Reading a designed interface one edit at a time

The target here is a response regulator, or possibly one domain of it. The binder is a small helical protein. Every structure below is computed, and whether an edit helps or hurts binding is likewise a computed prediction that no measurement has confirmed.

The target surface under the binder has a greasy centre and charged margins. Target residues I86, L89 and I90 lie on one helix, V116 and V119 on another, with L105, L112, F126 and Y127 close by. Toward one side sit the positive R100 and R102, and also H147 and the negative E151.

Target sequence: MAAFNGIRTHLGKEQAMNKFLILCVDDEREVLDSVVQDLDCFEEHFIIEAAESVAEAKSVIEDYRQEAIPLALILCDHIMPEQTGIQFLIELNQEADTTRTRKMLLTGQAGLEDTVQAVNHASLHFYIAKPWHGEQLRQAVKEQLTHYVIENEEDLMPWIQILDAEKILNAIAAKRMSFGE

Starting binder sequence: SLSPEEIEELLKIVKKAEEVATDLAKDLADMLEDPSSDSEEVFKLIILVFKIMDDLREIREELEKMQ

Predicted starting complex, target first:
């Protein structure tokens, strides 16, 4: 009955943790399967979904909106039928319930990898090249999810063991030092 | 500390900046569909504009908390 003990501990001793959606959008099933596999380490605390089109992605987002599960992160291919990934990400940025969503491109566009990596500003992991290394993807996603949680959660303590502990601890300290002036 | 009038003026500026940045992102996205455009440089600019939009939103939200 280990599952019942885990459930009781969760309900009786710990804060209920919100669940958030991670969505990967790509018209190639093999890419979607690889992303889901590489991100399986987040499945305990995040819902991971895949969509083969922008239309399917919008349907998934709406379904989870009705369940009060916000979209924390979208990984979107740029080249897709009918609407590019960038056009879709701009649309999401203009909508109130997805303006805080972390937005990443996962694309194989020739000639872009070197230019994106040479941008001198802090690496935002906005762009991941195909093919990718699983560890590169996991670290980029972890960084983006950490940013999202810091911005969208009031109690950060439960996330320390799940996401970037150093950044979360720094954010907790910064909130305690922040006074109304 | 910021006065209510100063906060309101800063909010007007930030909201306008968000509008301009969004318009720039749309213009750059349209340029990617032009085969004569240097798509690598346009794509680099789009990445930077998304960061700008995200930062401006955070500034606006911080100012709104001060009201």
């Amino acid at each position: 009955m280990a599952a019942f003990n885990g459930i009781r501990t969760h309900l009786g001793k710990e804060q209920a943790m919100n669940k958030f959606l991670i969505l990967c959008v790509d018209d190639e099933r093999e890419v979607l399967d690889s992303v889901v596999q590489d991100l399986d380490c987040f499945e305990e605390h995040f819902i991971i979904e895949a969509a083969e089109s922008v239309a399917e992605a919008k349907s998934v987002i709406e379904d989870y909106r009705q369940e009060a599960i916000p979209l924390a992160l979208i990984l979107c291919d740029h080249i897709m039928p009918e609407q590019t990934g960038i056009q879709f990400l701009i649309e999401l940025n203009q909508e109130a319930d997805t303006t805080r969503t972390r937005k990443m491109l996962l694309t194989g566009q020739a000639g872009l990898e070197d230019t994106v990596q040479a941008v001198n500003h802090a690496s935002l992991h906005f762009y991941i090249a195909k093919p990718w290394h699983g560890e590169q993807l996991r670290q980029a996603v972890k960084e983006q999810l950490t940013h999202y949680v810091i911005e969208n959660e009031e109690d950060l303590m439960p996330w320390i063991q799940i996401l970037d502990a150093e950044k979360i601890l720094n954010a907790i300290a910064a909130k305690r030092m922040s006074f109304g002036e | 500390s910021l006065s209510p009038e100063e906060i309101e003026e800063l909010l007007k500026i930030v909201k306008k900046a968000e509008e301009v940045a969004t318009d720039l992102a749309k213009d750059l996205a349209d340029m990617l569909e032009d085969p004569s455009s240097d798509s690598e440089e346009v794509f680099k600019l789009i990445i930077l504009v998304f960061k700008i939009m995200d930062d401006l939103r955070e500034i606006r939200e911080e100012l709104e908390k001060m009201q």

Two binder helices cover this surface. From helix 1, T22, A25 and K26 lie along the target helix that holds I90 and Q94, and E33 hydrogen-bonds to Q87. From helix 2, F43, I46, I47 and F50 reach the greasy centre, while D54, R57 and E61 face the charged margin.

Each mutant below is built on the current lead, the best design so far. A mutant predicted to bind better becomes the new lead; otherwise its edits are dropped.

1. The first mutant is E40N+F43K, both on helix 2. In terms of binding, it is predicted to be a large step backward from the current lead. In the lead, binder E40 rests on target G111, and F43 sits against I86, L105 and L112. The model finds no dependable placement for the mutant, so its new contacts cannot be read. A likely reason is that lysine puts a positive charge where a greasy ring met greasy neighbours.

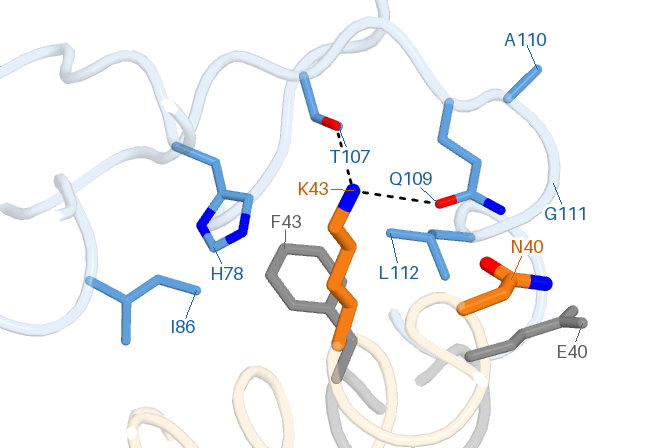
Close-up of F43K and E40N with target residues I86, L105, G111 and L112; the old side chains are gray, the new ones orange and the target's residues blue. Each close-up shows one of several predicted models, with close polar atoms joined by dashes; the text follows the consensus of the predictions, so the two can differ.

2. The next mutant is K26W+E58H, one edit on each helix. On the matter of K26W+E58H, binding is predicted to improve, and the mutant becomes the current lead. Binder K26 touches only target I90; W26 covers Q87, I90 and E91 and hydrogen-bonds to Q94. E58 hydrogen-bonds to H147 but sits near the like-charged E151, whereas H58 hydrogen-bonds to E151 and rests against it. Elsewhere, S39 gains a hydrogen bond to Q109 and E40 loses G111. The broad aromatic ring and the relief of like charges may both help, but the two edits are not separated.

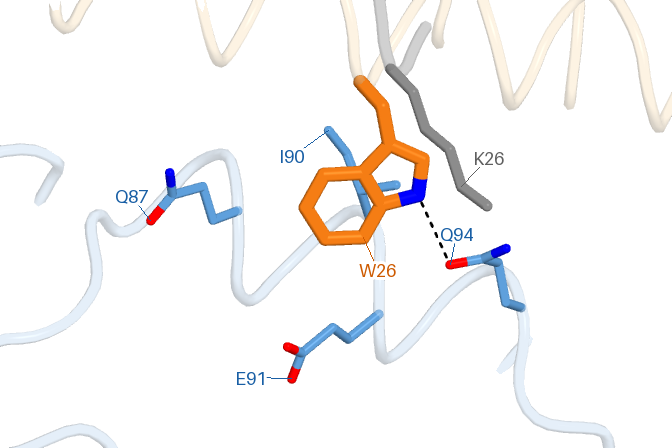
Close-up of K26W beside target residues Q87, I90, E91 and Q94.

3. This mutant is L48A+F50N+E61R, all on helix 2. Predicted scoring against the target places it far below the current lead. Before the edits, binder L48 meets target V119, F50 covers L89 and I90, and E61 forms a salt bridge with R100. Afterwards no trustworthy pose emerges. The edits shrink one greasy side chain, make another polar and set arginine opposite arginine, any of which could plausibly hurt.

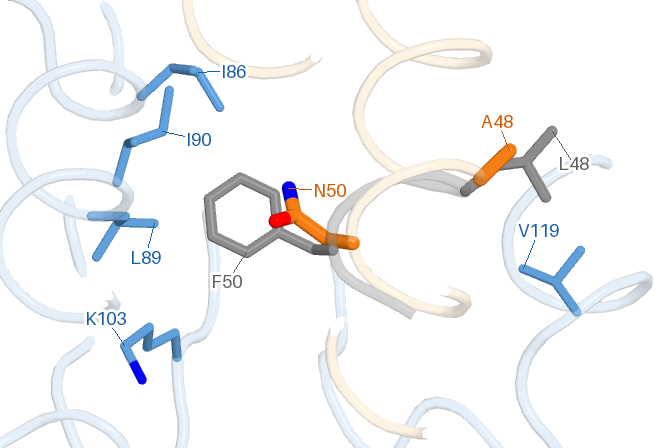
Close-up of F50N and L48A, laid onto the earlier design's pose, with target residues L89, I90 and V119.

4. Entry for the E40G+K44A mutant, two edits near the start of helix 2. Predicted verdict: a much improved binder, and the new current lead. Binder E40 lies on target L112 and K44 on T115. G40 only grazes E113 and V116, while A44 settles on V116. F43 gains Y127, and I47 gains N120 and Y127. In exchange, F43 gives up H78 and Q109, and S39 loses its hydrogen bond to Q109. One inference is that trimming two charged side chains lets their greasy neighbours meet the target more fully.

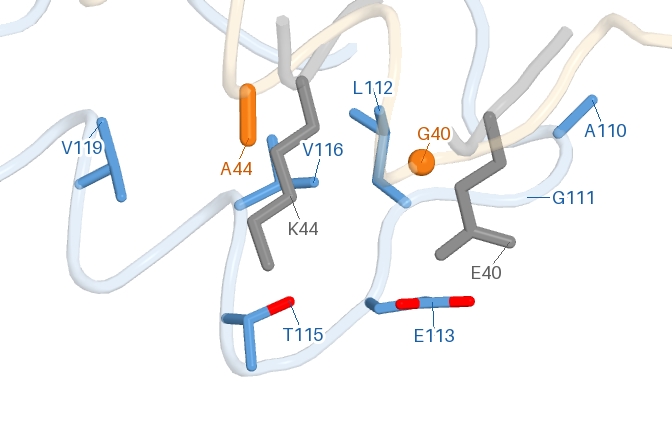
Close-up of E40G and K44A with target residues L112, E113, T115 and V116.

5. This mutant is S37V+L48I. In terms of binding, it is predicted to be a step backward from the current lead. Residue 37, in the loop between the helices, has no lasting target contact before or after. On helix 2, L48 rests on target V119, and I48 does not. F43 regains H78 and Q109 but loses Y127; K51 gains L124, and I47 loses N120. Isoleucine is as greasy as leucine, so the different shape may be what costs the V119 contact.

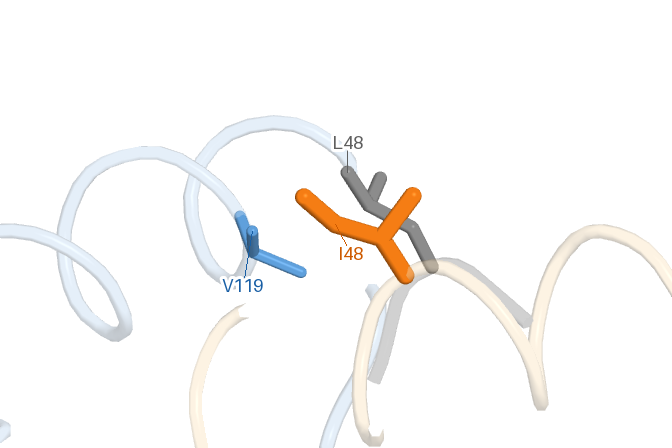
Close-up of L48I beside target residue V119.

6. This mutant is S39E+K51R+H58I, spread along helix 2. On the matter of S39E+K51R+H58I, binding is predicted to be essentially unaffected, and the lead stays as it is. Binder E39 gains a hydrogen bond to target Q109. K51 only skims A122 and S123, while R51 hydrogen-bonds to S123 and lies against it. H58 has no lasting contact by this stage, and I58 just grazes E151. The added polar contacts bring no predicted gain, perhaps because they lie at the rim.

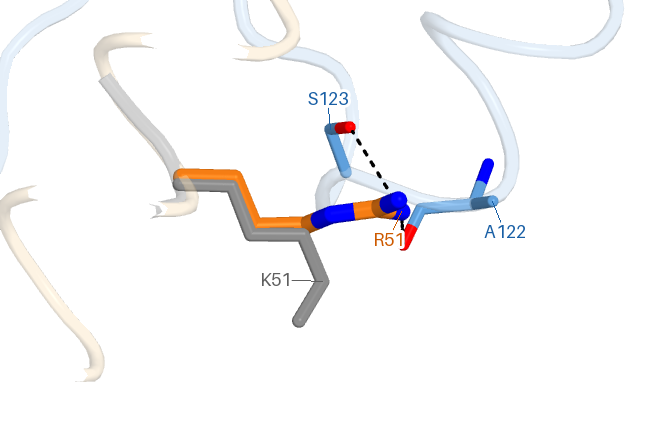
Close-up of K51R beside target residues A122 and S123.

7. This mutant is L32E+A44G+E61S. Predicted scoring against the target places it far below the current lead. On helix 1, L32 lightly touches target H78 and I86; E32 hydrogen-bonds to H78 and rests on it. On helix 2, A44 gives up V116 for a faint touch on T115, and I47 loses N120. S61 still hydrogen-bonds to R100, but without the negative charge that made a salt bridge. That lost charge pairing is one plausible cost among three edits.

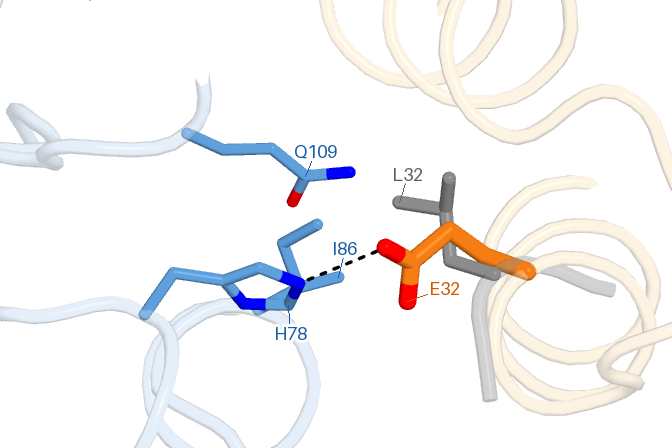
Close-up of L32E with target residues H78 and I86.

8. Entry for the D30K+E33R+F43L mutant. Predicted verdict: a severely impaired binder. On helix 1, D30 loses its slight touch on target Q87, and E33's hydrogen bond to Q87 fades to a graze as arginine. On helix 2, L43 keeps I86, L105 and L112 but loses Y127. S39 gains a hydrogen bond to Q109 and A44 gains T115, while I47 loses N120. Leucine is greasy but has no aromatic ring to set against Y127, which may matter here.

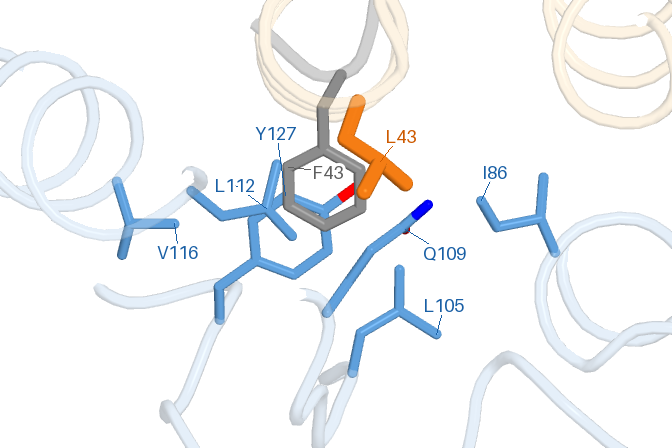
Close-up of F43L with target residues I86, L105, L112 and Y127.

9. This mutant is E33V+L48F+R57E. In terms of binding, it is predicted to be a large step backward from the current lead. The starting contacts are E33's hydrogen bond to target Q87, L48 on V119, and R57 against T99 and R100 with a salt bridge to E151. The mutant has no reliable pose to compare. R57E would set a negative charge near E151 but also near R100 and R102, so charge alone does not settle the explanation.

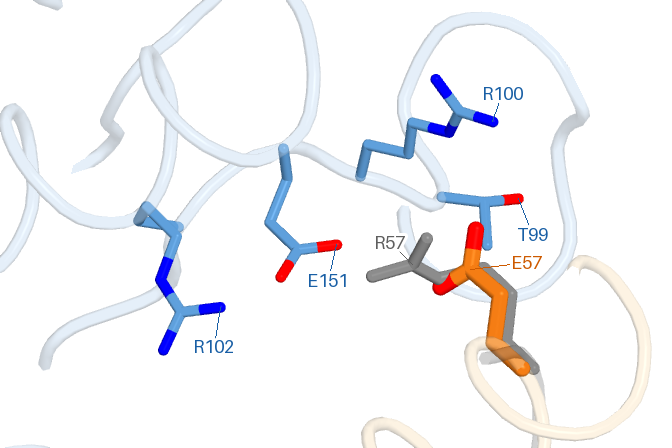
Close-up of R57E with target residues T99, R100, R102 and E151.

10. This mutant is I47F+L48N+R57V, all on helix 2. On the matter of I47F+L48N+R57V, binding is predicted to suffer badly. Binder I47 touches target V119, N120, F126 and Y127; F47 keeps only F126 and turns to I86 and L105. N48 loses V119. V57 keeps T99 but loses R100 and the salt bridge with E151. L32 gains I86 and F43 gains H78, while F50 loses F126. Losing a charge pair and a greasy contact together plausibly outweighs the gains.

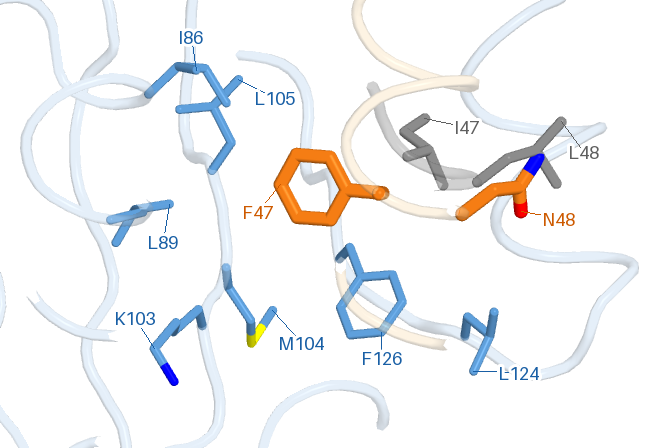
Close-up of I47F and L48N with target residues I86, L105 and F126.

11. This mutant is S39E+L45A+H58I. Predicted scoring against the target places it above the current lead, so it takes over. The contacts hardly explain this: E39 only brushes target Q109, residue 45 has no lasting contact before or after, and I58 only grazes E151. L32 gains H78. Mutant 6 paired S39E and H58I with K51R and came out level, so either L45A helps or K51R holds the other two back. The comparison cannot say which.

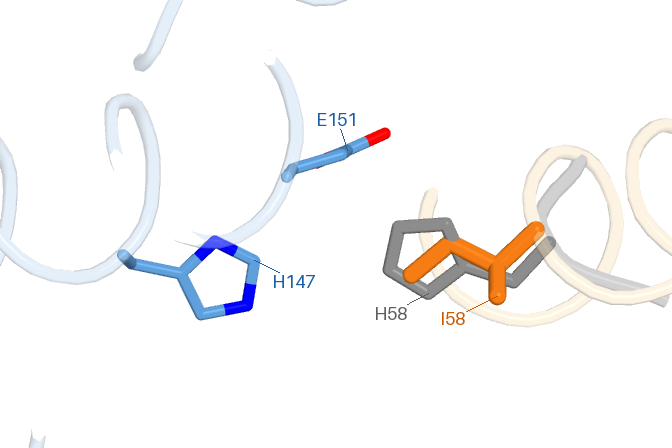
Close-up of H58I with target residues H147 and E151.

12. Entry for the G40T+A44P mutant, both on helix 2. Predicted verdict: a severely impaired binder. Binder T40 now rests on target L112, where G40 merely grazed V116. P44 rests on T115, where A44 barely met V119. F43 gains H78 as L32 loses it. The mutant gains local contacts and still falls, perhaps because proline fits poorly within a helix.

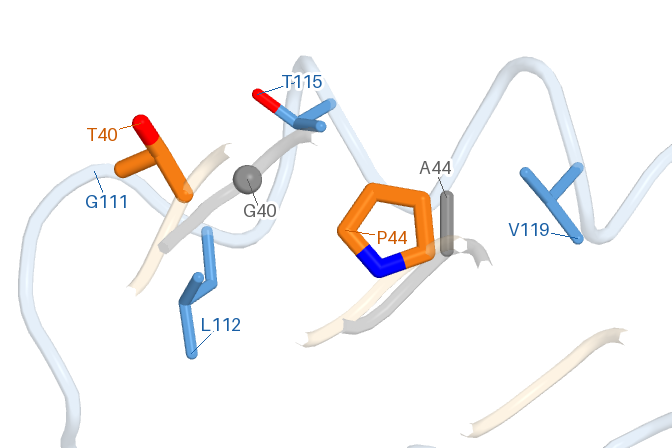
Close-up of G40T and A44P with target residues L112, T115 and V119.

13. This mutant is A29H+K51R. In terms of binding, it is predicted to be a large step backward from the current lead. On helix 1, A29 lightly touches target I86, Q87 and I90; H29 hydrogen-bonds to T84 and lies on I86 and Q87. On helix 2, R51 keeps S123 and adds a hydrogen bond to the backbone of A122. L32 loses H78. The listed contacts mostly grow, so they do not explain the fall; the extra bulk of histidine is a possible cause.

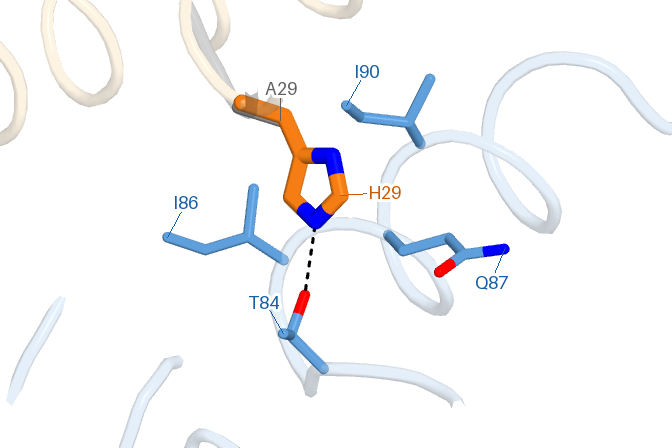
Close-up of A29H with target residues T84, I86, Q87 and I90.

14. This mutant is E39I+F50M, on helix 2. On the matter of E39I+F50M, binding is predicted to suffer badly. Binder I39 only skims target Q109 and L112. M50 keeps L89 and I90 and gains N93, but loses F126. G40's backbone gains a hydrogen bond to T115, F43 gains H78 and M53 gains N93, while L32 loses H78 and L48 loses V119. Methionine is greasy but not aromatic, which may explain the loss at F126.

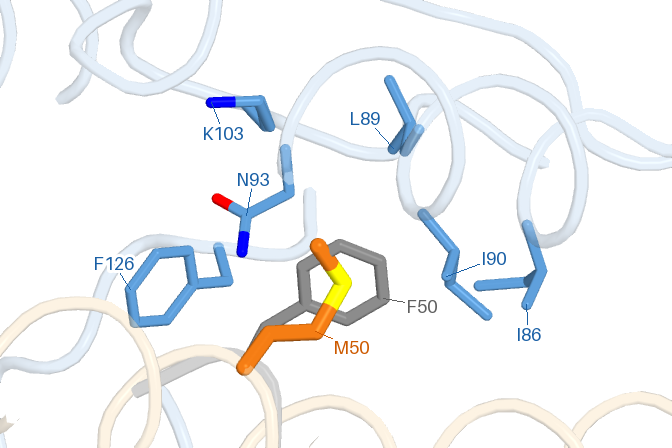
Close-up of F50M with target residues L89, I90, N93 and F126.

15. This mutant is E39M+I47L+L48W. Predicted scoring against the target places it below the current lead. Binder M39 brushes target Q109 and L112. L47 holds on to V119 but gives up N120, F126 and Y127. W48 exchanges V119 for A122 and L124. L32 loses H78, and F50 loses F126. The larger tryptophan finds greasy contacts of its own, but may do so at its neighbours' expense.

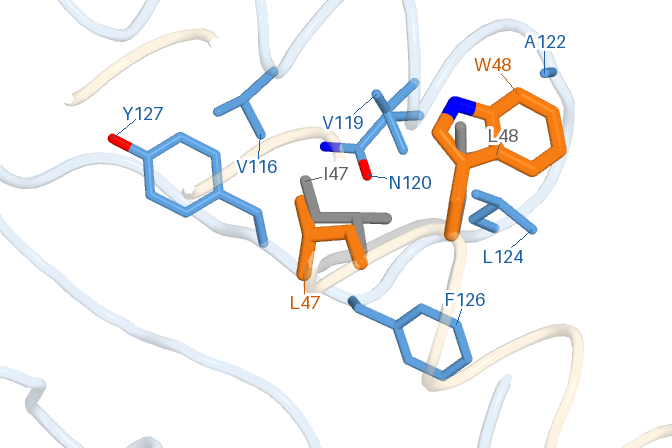
Close-up of I47L and L48W with target residues V119, A122, L124, F126 and Y127.

16. Entry for the F50M+E61Q mutant. Predicted verdict: a severely impaired binder. M50 stays on target L89 and picks up K103, but loses I90 and F126. Q61 only grazes R100 and E151, so the salt bridge to R100 is gone. F43 gains H78 and L32 loses it. Glutamine is uncharged and cannot replace that ionic pair, a likely part of the cost.

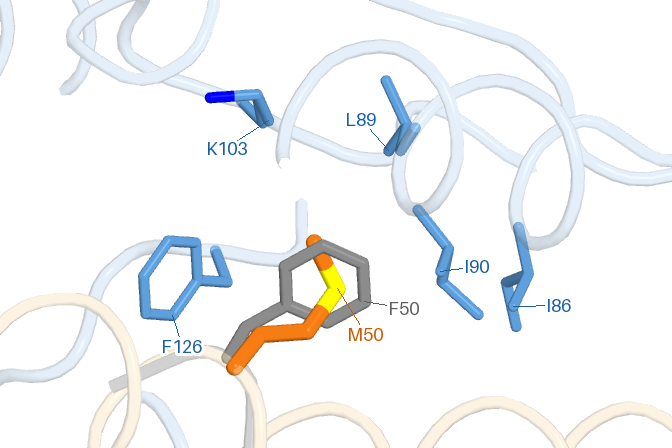
Close-up of F50M with target residues L89, I90, K103 and F126.

17. This mutant is F43Y+F50L. In terms of binding, it is predicted to be a large step backward from the current lead. Binder Y43 hydrogen-bonds to target H78 and lies against H78, I86, L105, Q109 and L112, but loses V116 and Y127. L50 has no lasting contact, where F50 held L89, I90 and F126. M53 gains N93. Swapping the ring at 50 for a smaller side chain plausibly empties that spot.

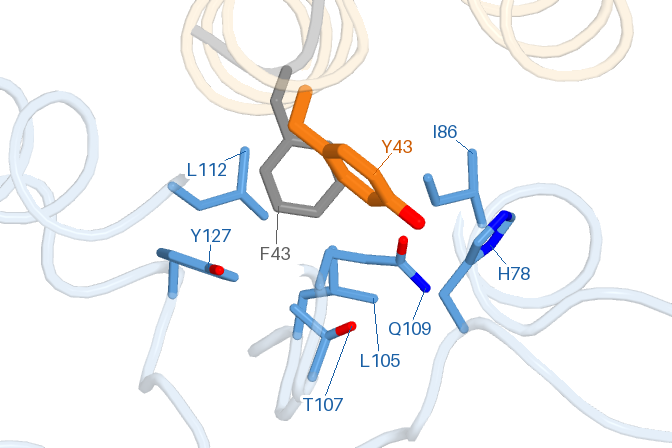
Close-up of F43Y with target residues H78, I86, L105, Q109, L112 and Y127.

18. This mutant is E39A+D54E. On the matter of E39A+D54E, binding is predicted to suffer. Binder A39 only skims target Q109 and L112. E54 keeps the salt bridge with R102 and adds a hydrogen bond to H147, still close to the like-charged E151. F50 gains N93, L48 loses V119, and R57 is no longer crowded by R102. These contacts do not clearly explain the drop.

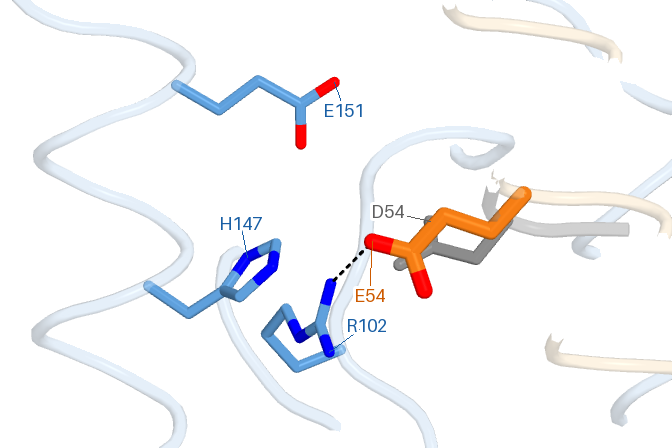
Close-up of D54E with target residues R102, H147 and E151.

The overall best is therefore mutant 11, which carries K26W, S39E, E40G, K44A, L45A and E58I relative to the start. It is predicted to bind far better than the starting design.

Final binder sequence: SLSPEEIEELLKIVKKAEEVATDLAWDLADMLEDPSSDEGEVFAAIILVFKIMDDLRIIREELEKMQ

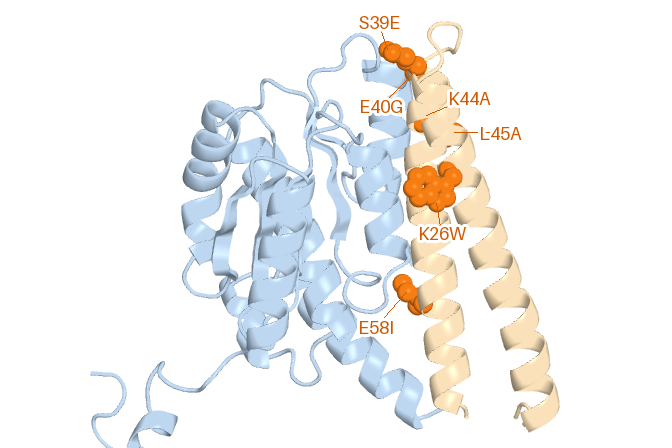
The whole final complex, with the target pale blue, the binder pale orange and the side chains that differ from the start shown as orange spheres.

What does this target want from a binder? The predictions favor a greasy, well-fitted strip on helix 2. Phenylalanine suits 43, facing target I86, L105, L112, V116 and Y127, and 50, facing L89, I90 and F126; every replacement tried at either position sits in a mutant predicted far worse. Isoleucine at 47 and leucine at 48 also look worth keeping, since no mutant that changes them gains.

Beside that strip, the predictions favor glycine at 40 and alanine at 44 over the original charged pair, though those two edits came together. On helix 1, tryptophan at 26 looks well suited to target Q87, I90, E91 and Q94, with its share of the credit unproven.

At the charged margin, the predictions favor an acid at 61 for target R100, aspartate at 54 for R102 and arginine at 57 for E151. Every mutant that changes these falls, but always with other edits aboard. What to avoid is charge or polarity in the greasy centre, proline at 44, and the assumption that more contacts mean better binding: several mutants gain hydrogen bonds and are still predicted to lose.